Interviewer: A tryptophan on one of the target's strands lies against the nanobody's CDR2 loop. The target is a shikimate dehydrogenase substrate binding N-terminal domain-containing protein from unclassified Candidatus Eisenbacteria.

Target sequence: MKLAVLGAPLRHTRSPDLHHAGLAALGLAAESRAIPTTLDELPGRLAALAAEGVRGVNLTHPLKAAVIPHLARVADGARRARSVNTVGLEPEGWWGETTDGAGFLDLLRSLGRNAAGARVVLLGAGGAARSLALALAESGAETIAVSARDPERSRREWSGVPGAVHVGWRSAAERGALAAATLIVNATPLDHGAAPLDRLPGGALVVDLVYGTGPTPWVLEARAAGLEAWDGLGLLVFQARRSLMLWTGVEVPVEPLARAVGWPR

Starting nanobody: QVQLVESGGGLVQAGGSLRLSCAASGILISGNHMAWYRQDPGKQRALVARILRFDTTFYDDSVKGRFTISRDNAKNTVHLQMNSLKPEDTAVYYCNARNPILELDYWGQGTQVTVSS

The two are predicted to dock like this:
Amino acid sequence: MKLAVLGAPLRHTRSPDLHHAGLAALGLAAESRAIPTTLDELPGRLAALAAEGVRGVNLTHPLKAAVIPHLARVADGARRARSVNTVGLEPEGWWGETTDGAGFLDLLRSLGRNAAGARVVLLGAGGAARSLALALAESGAETIAVSARDPERSRREWSGVPGAVHVGWRSAAERGALAAATLIVNATPLDHGAAPLDRLPGGALVVDLVYGTGPTPWVLEARAAGLEAWDGLGLLVFQARRSLMLWTGVEVPVEPLARAVGWPR
Amino acid sequence: QVQLVESGGGLVQAGGSLRLSCAASGILISGNHMAWYRQDPGKQRALVARILRFDTTFYDDSVKGRFTISRDNAKNTVHLQMNSLKPEDTAVYYCNARNPILELDYWGQGTQVTVSS
């Protein structure tokens, strides 16, 4: 099976490693390439990949919303989130879905955490945050606060994801939400200083969607402060597993994927 | 291990209704095209209804307006609601899953539907 990962930047992506590990666990031959792709290149890139026999593609920033007009079909959750991280090729053309929300719920479950009753703060308002908010709301989160530099713009962009309260970055409303939070997620590209750690409740879970060669500085700081904290490698494993399941139509075991990238850490 | 298990068949009077269910394990119905086929004695299996990844449906002309295919991705189940049943609907009904990317088919063991006059 030929797969690809598109986005910009892609210098440090581990998604091809996850694709190879998942297909190998199913006894399938694998080829997966990370291909830097701009917004302008996106439709031509998808056409070229189809001609090369690529049948599945993961999408990263900045492509998750921009791909939607080029798809023959889009899953309802991905349309409402305005975010597609997974596309597959069928005779009618490319279809699109998002596995970020379902992957995040799988991550929480693997950590012994429950979305039901959670008081959530999402730092950043992009496609991953929209997908997470939709999944968390549908799973019974008590509150969801979304922090953005322009909360009026984020509210307009989130019309398909109702029920979130949009607050200003570093505002009094953000501080109030953090003080009551049970789950804090960094969905921005910042690997440090995403939120002050000194006002988080004891027992809060901190998740950074950023990952690098090791745990991010923000995760290490949260751990030093006595909080359970995980970097973005966790979501990467579980969202890739969900994408592989969409393409293959069969259950994919977590352990080979986790081993391939050194999760947990 | 892939397994499709049909249930809900049985004997029913003409004009009656049945609801067939297909429970899937080892595969995900969300990642496959799902269908119901029927088989008459001595004949090949014939498509009755299909549901694609995004709920596009297809029905054989003989069942349009009477049968409804549906799925529940959360429970990993597919259903066939069979209304206004006729004696000619009598057959063994099979659940099918097809992965359109891998071109693999999976079959259940079948459930008998018998419609009496």

Numbering is sequential along each chain. What kind of evidence do we have?

Designer: Every structure and binding outcome here is computed, not measured. Each candidate is compared with the reference, the best design so far.

Interviewer: Take Arg53→Ile + Phe54→Asp in CDR2. Arg53 forms a salt bridge with the target's Glu90, lies against that tryptophan, Trp95, and hydrogen-bonds to the Leu246 backbone. Phe54 covers the target's Arg73, Val74, Ala75 and Trp95. Does the predicted hold change?

Designer: Not really, so the reference stays. Ile53 only grazes the target, but Asp54 forms a salt bridge with the target's Arg73. One charge pair may compensate for the other.

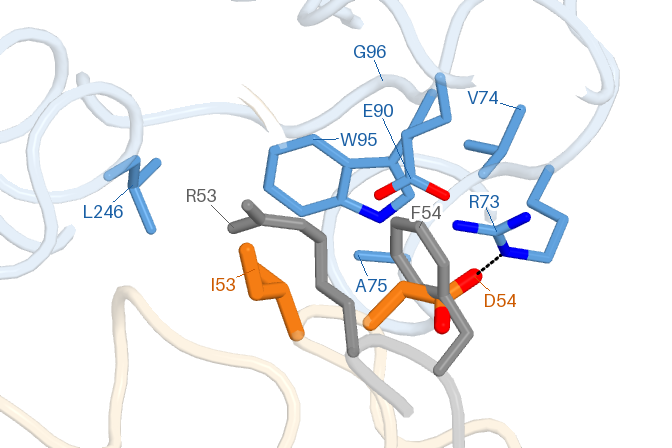
Arg53→Ile + Phe54→Asp near the target's Arg73, Glu90 and Trp95, with old side chains gray, new ones orange and target residues blue. Each close-up shows one of several predicted models, with close polar atoms joined by dashes; the text follows the consensus of the predictions, so the two can differ.

Interviewer: In CDR3, Asn99 hydrogen-bonds to the target's backbone at Trp247 and Thr248, and Ile101 rests on its Arg55 and Trp247. Is predicted binding worse after Asn99→Arg + Ile101→Leu?

Designer: Yes, far worse, and no reliable binding arrangement emerges. Arginine may be too long to reproduce asparagine's bonds, though either replacement could be responsible.

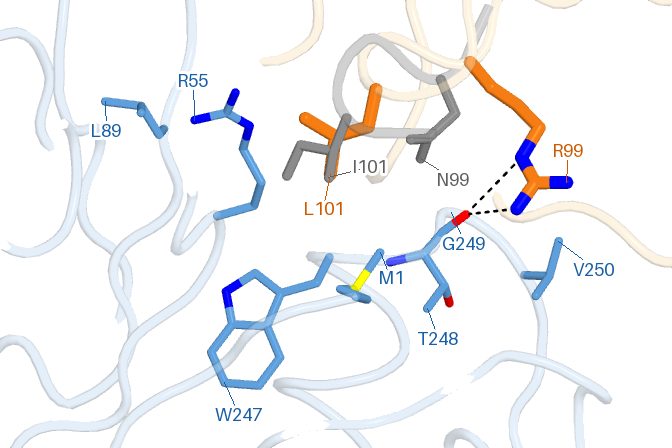
Asn99→Arg + Ile101→Leu beside the target's Arg55, Trp247 and Thr248.

Interviewer: What is your verdict on Gly31→Leu + Leu102→His? Gly31 in CDR1 brushes the target's Met245, Leu246 and Gly249, while Leu102 sits against the target's Met1, Leu28 and Thr248.

Designer: Strongly unfavourable in the prediction. Leu31 meets the target's Met245 and Leu246, and His102 bonds to its Thr248 backbone but loses its Leu28. Hydrogen bonds to the target's Glu90 and Arg73 also disappear. Histidine may suit that greasy patch poorly, or the bulk at 31 may shift the loops.

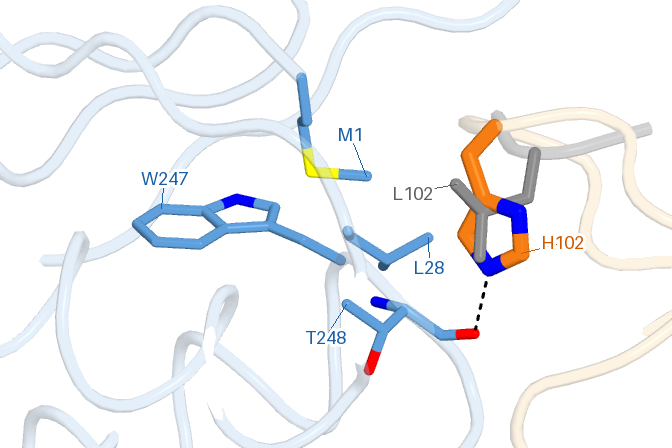
Leu102→His among the target's Met1, Leu28, Trp247 and Thr248.

Interviewer: Ser30 hardly reaches the target's Leu246, and Pro100 touches its Glu90. With Ser30→Leu + Pro100→Tyr, does the binder hold on differently?

Designer: Yes, it is predicted to hold on better, and this becomes the reference. Leu30 settles against the target's Leu246, and Tyr100 against its Pro91. Leucine against leucine and an aromatic ring against proline are both plausible gains, but their shares can't be separated.

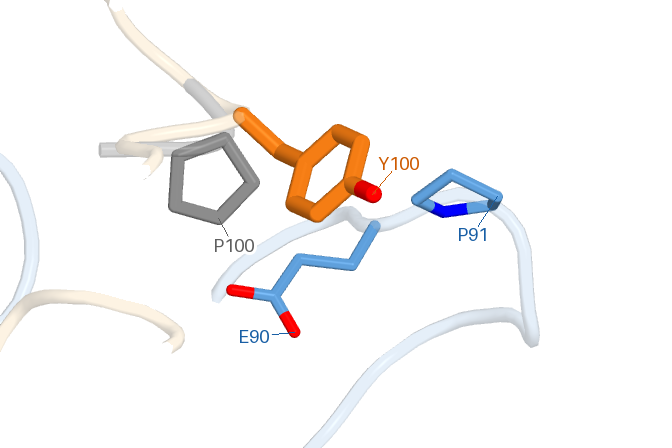
Pro100→Tyr beside the target's Glu90 and Pro91.

Interviewer: Phe54→Asn + Asn99→Ser changes the ring over the target's Arg73 and Trp95, and the amide bonded to its Trp247 and Thr248 backbone. Is that a worse binder?

Designer: Yes, the prediction is much worse, with no convincing placement on the target. Asparagine offers neither a ring nor a charge for the target's Arg73, and serine may be too short to reach the backbone.

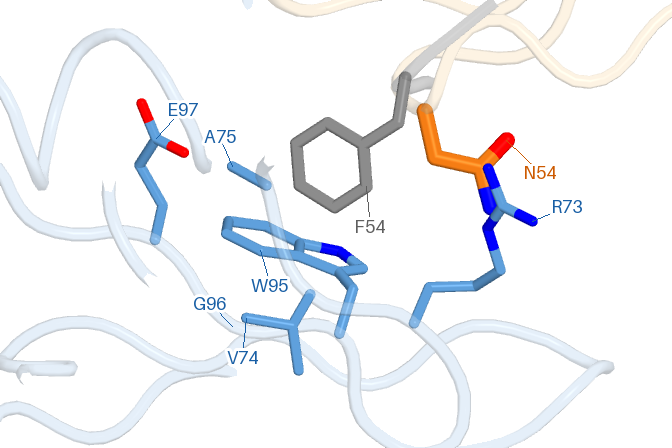
Phe54→Asn laid onto the earlier design's pose, near the target's Arg73, Val74, Ala75 and Trp95.

Interviewer: Ile101 currently touches the target's Met1, Arg55 and Trp247. How do you judge Ile101→Lys alone?

Designer: Very unfavourable. Predicted binding drops sharply and the pose becomes uncertain. Lysine probably brings a positive charge into a largely nonpolar spot, next to the target's already positive Arg55.

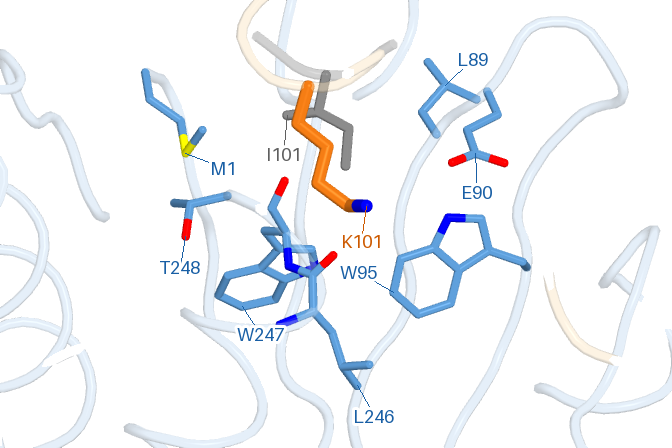
Ile101→Lys laid onto the earlier design's pose, near the target's Met1, Trp95 and Trp247.

Interviewer: Suppose we use Arg53→Tyr + Ile101→Leu. Arg53 pairs with the target's Glu90 and touches its Trp95, and Ile101 has those same three neighbours. Does the hold change?

Designer: Yes, it weakens in the prediction. Leu101 keeps all of isoleucine's partners. Tyr53 touches the target's Glu90 and Trp95 but cannot form a salt bridge, which makes it the likelier cause.

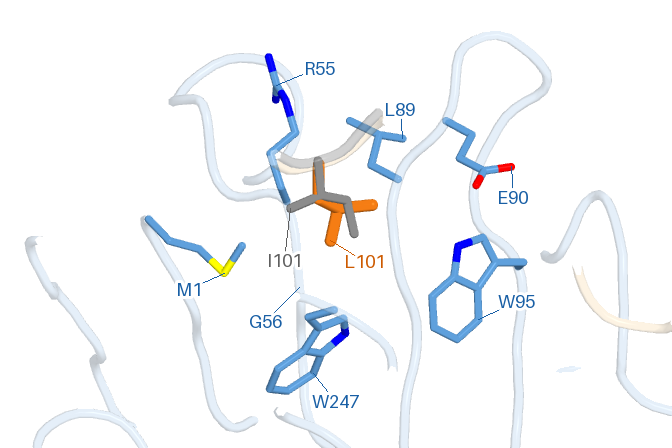
Ile101→Leu among the target's Met1, Arg55 and Trp247.

Interviewer: Does Gly31→Ile + Ile101→Phe make a worse binder? Gly31 only skims the target around Leu246, and Ile101 sits by its Met1, Arg55 and Trp247.

Designer: No, it is predicted to bind about the same, and the reference stands. Phe101 additionally reaches the target's Leu3, Leu23 and Thr248. Ile31 meets the target's Leu246 and Gly249, while the binder's Leu30 loses Leu246. There seems to be room for a ring at 101, but gains and losses may cancel.

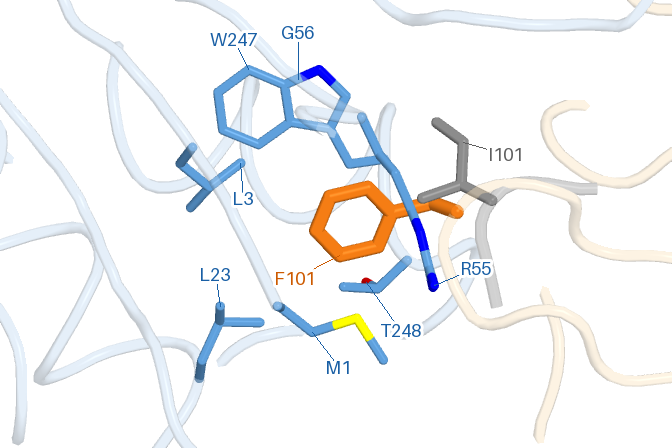
Ile101→Phe near the target's Met1, Leu3, Leu23, Arg55 and Trp247.

Interviewer: His33 in CDR1 leans on the target's Glu90 and hydrogen-bonds to it. What is the verdict on His33→Asn?

Designer: Favourable. Predicted binding goes up, and this is the new reference. Asn33 keeps the bond, Arg53 gains a backbone hydrogen bond to the target's Arg73, and Phe54 extends over its Gly96 and Glu97. The smaller side chain may let CDR2 settle closer.

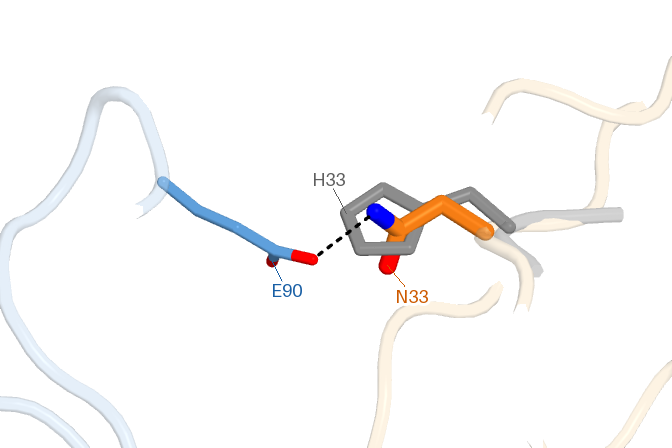
His33→Asn beside the target's Glu90.

Interviewer: Phe54 now spans the target's Arg73 to Ala75 and Trp95 to Glu97, and Asn99 still bonds to its Trp247 and Thr248 backbone. Does Phe54→Leu + Asn99→Asp alter the hold?

Designer: Yes, the modelled hold is far weaker. Leu54 loses the target's Gly96 and Glu97, Asp99 finds no lasting partner, and Asn33 loses its bond to the target's Glu90. Aspartate cannot donate hydrogen bonds to backbone carbonyls as asparagine can, which may explain part of the loss.

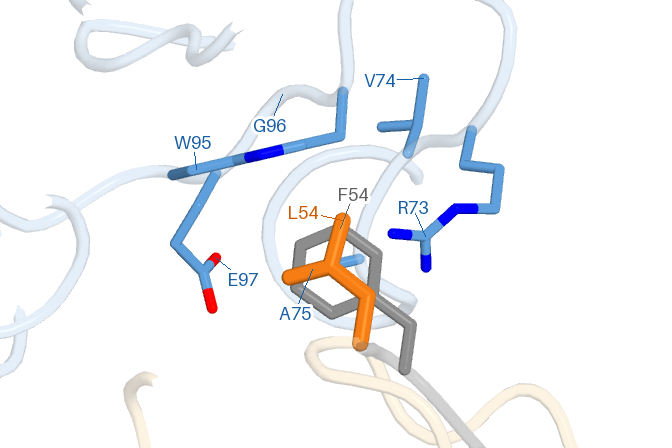
Phe54→Leu against the target's Arg73 to Ala75 and Trp95 to Glu97.

Interviewer: Leu52 in CDR2 lies against the target's Arg73. Is binding worse after Leu52→Tyr?

Designer: No, it is predicted to be about the same, so leucine stays. Tyr52 also lies against the target's Arg73, while Arg53 loses its backbone bond there. The ring apparently adds little by itself.

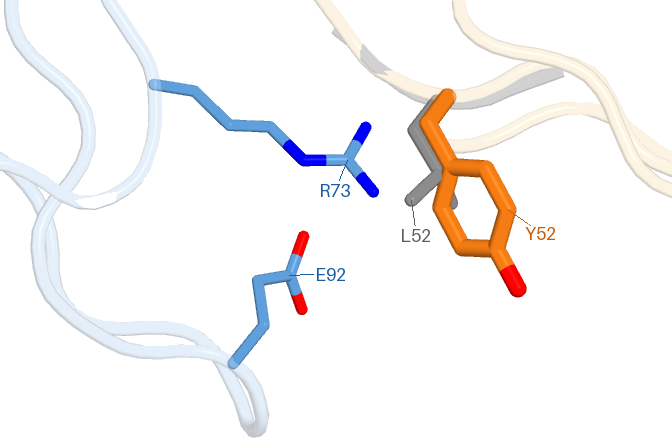
Leu52→Tyr near the target's Arg73 and Glu92.

Interviewer: How about Arg53→Tyr alone? In this reference, Arg53 engages the target's Glu90, Trp95, Leu246 and Arg73.

Designer: Strongly unfavourable, according to the prediction. Tyr53 keeps only the backbone bond to the target's Arg73. Losing the salt bridge and its neighbouring contacts probably matters here. The earlier Ile53 was tolerated, but it came with Asp54 and a substitute charge pair.

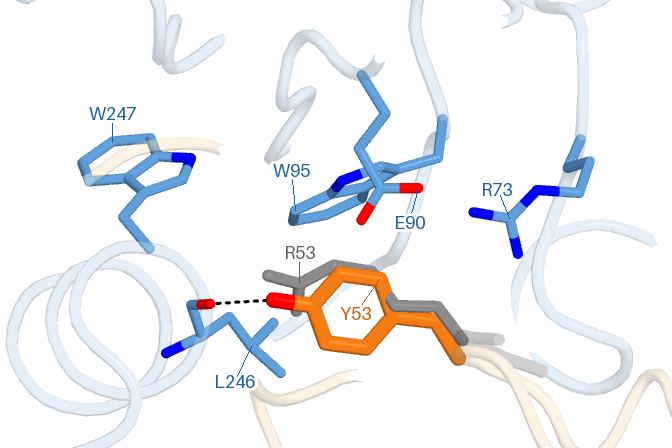
Arg53→Tyr near the target's Arg73, Glu90, Trp95 and Leu246.

Interviewer: With Leu52→Phe, again at the residue touching the target's Arg73, is the hold any different?

Designer: Not really. The prediction is level, and the reference is unchanged. Phe52 keeps that contact and Arg53 loses its backbone bond, just as with tyrosine, so the hydroxyl seems unimportant.

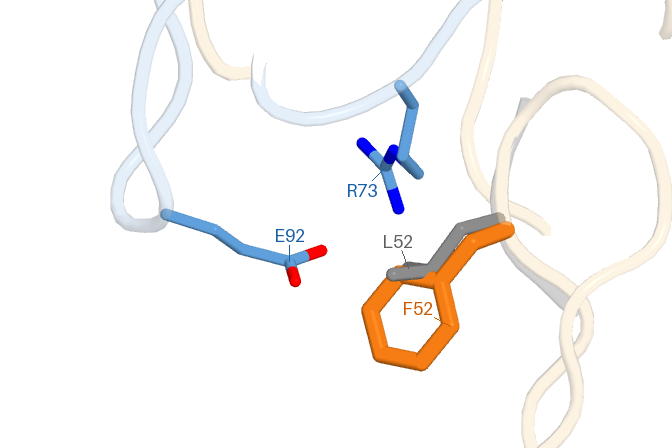
Leu52→Phe near the target's Arg73 and Glu92.

Interviewer: Asn32 in CDR1 hydrogen-bonds to the target's Gly249 backbone, and Leu52 touches its Arg73. Does Asn32→Phe + Leu52→Tyr bind worse?

Designer: No, it is predicted to bind better and becomes the reference. Phe32 rests on the target's Gly249, Tyr52 stays on its Arg73, and the binder's Leu28 reaches its Glu251. Backbone bonds to the target's Arg73 and Thr248 are lost. Since Tyr52 alone was neutral, the gain probably comes from Phe32 or the pairing. Glycine leaves backbone exposed for a ring to cover.

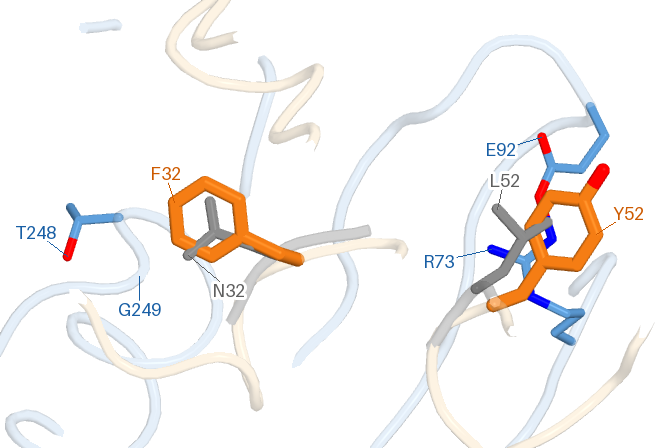
Asn32→Phe + Leu52→Tyr near the target's Gly249 and Arg73.

Interviewer: Leu30 sits on the target's Leu246, and Asn33 bonds to its Glu90. What is your verdict on Leu30→Ser + Asn33→His, restoring both starting residues?

Designer: Unfavourable, with a large predicted drop. Ser30 scarcely reaches the target's Leu246, while His33 still bonds to its Glu90. Lost nonpolar contact and the bulkier histidine may both contribute.

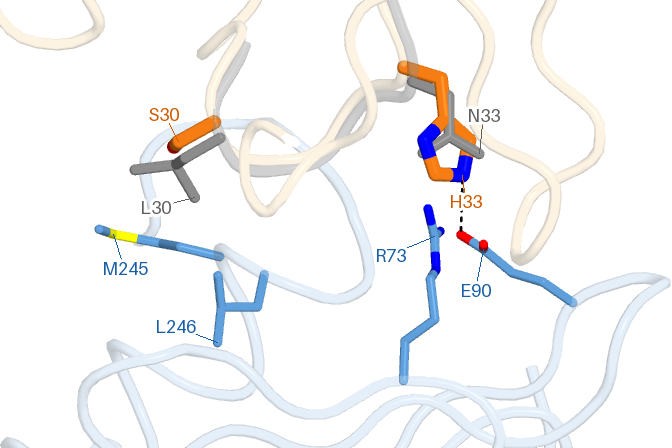
Leu30→Ser + Asn33→His near the target's Leu246 and Glu90.

Interviewer: Which design comes out best overall?

Designer: The one carrying Ser30→Leu + Asn32→Phe + His33→Asn + Leu52→Tyr + Pro100→Tyr. It is predicted to bind far better than the start, with a confidently modelled interface.

Final nanobody: QVQLVESGGGLVQAGGSLRLSCAASGILILGFNMAWYRQDPGKQRALVARIYRFDTTFYDDSVKGRFTISRDNAKNTVHLQMNSLKPEDTAVYYCNARNYILELDYWGQGTQVTVSS

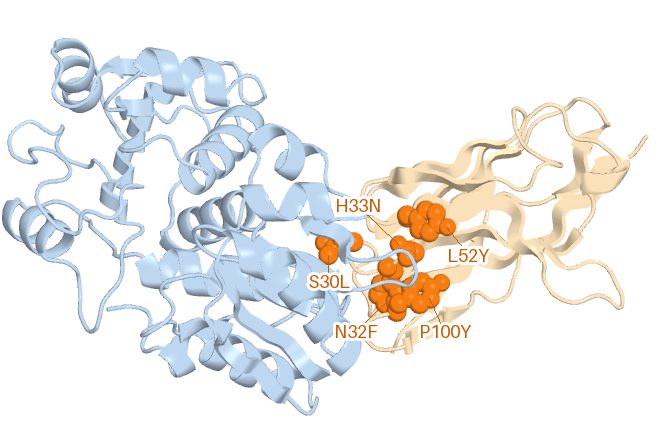
The whole final complex, with the target pale blue, the binder pale orange and side chains that differ from the start as orange spheres.

Interviewer: So what does this target want from a binder?

Designer: Around its Glu90 and Trp95, the predictions favor a small hydrogen-bonding asparagine at binder position 33, arginine at 53 and phenylalanine at 54. Along its Met245 to Glu251 stretch, they favor nonpolar cover from the binder's Leu28, Leu30 and Phe32. In CDR3, they favor Asn99 bonding to the target's backbone, Tyr100 against its Pro91, and hydrophobic side chains at 101 and 102. Position 52 accepts leucine or an aromatic ring.

They argue against lysine at 101 and tyrosine at 53. Every candidate replacing Asn99 or Leu102 also fares far worse in the predictions, although each carries another replacement that may share the blame.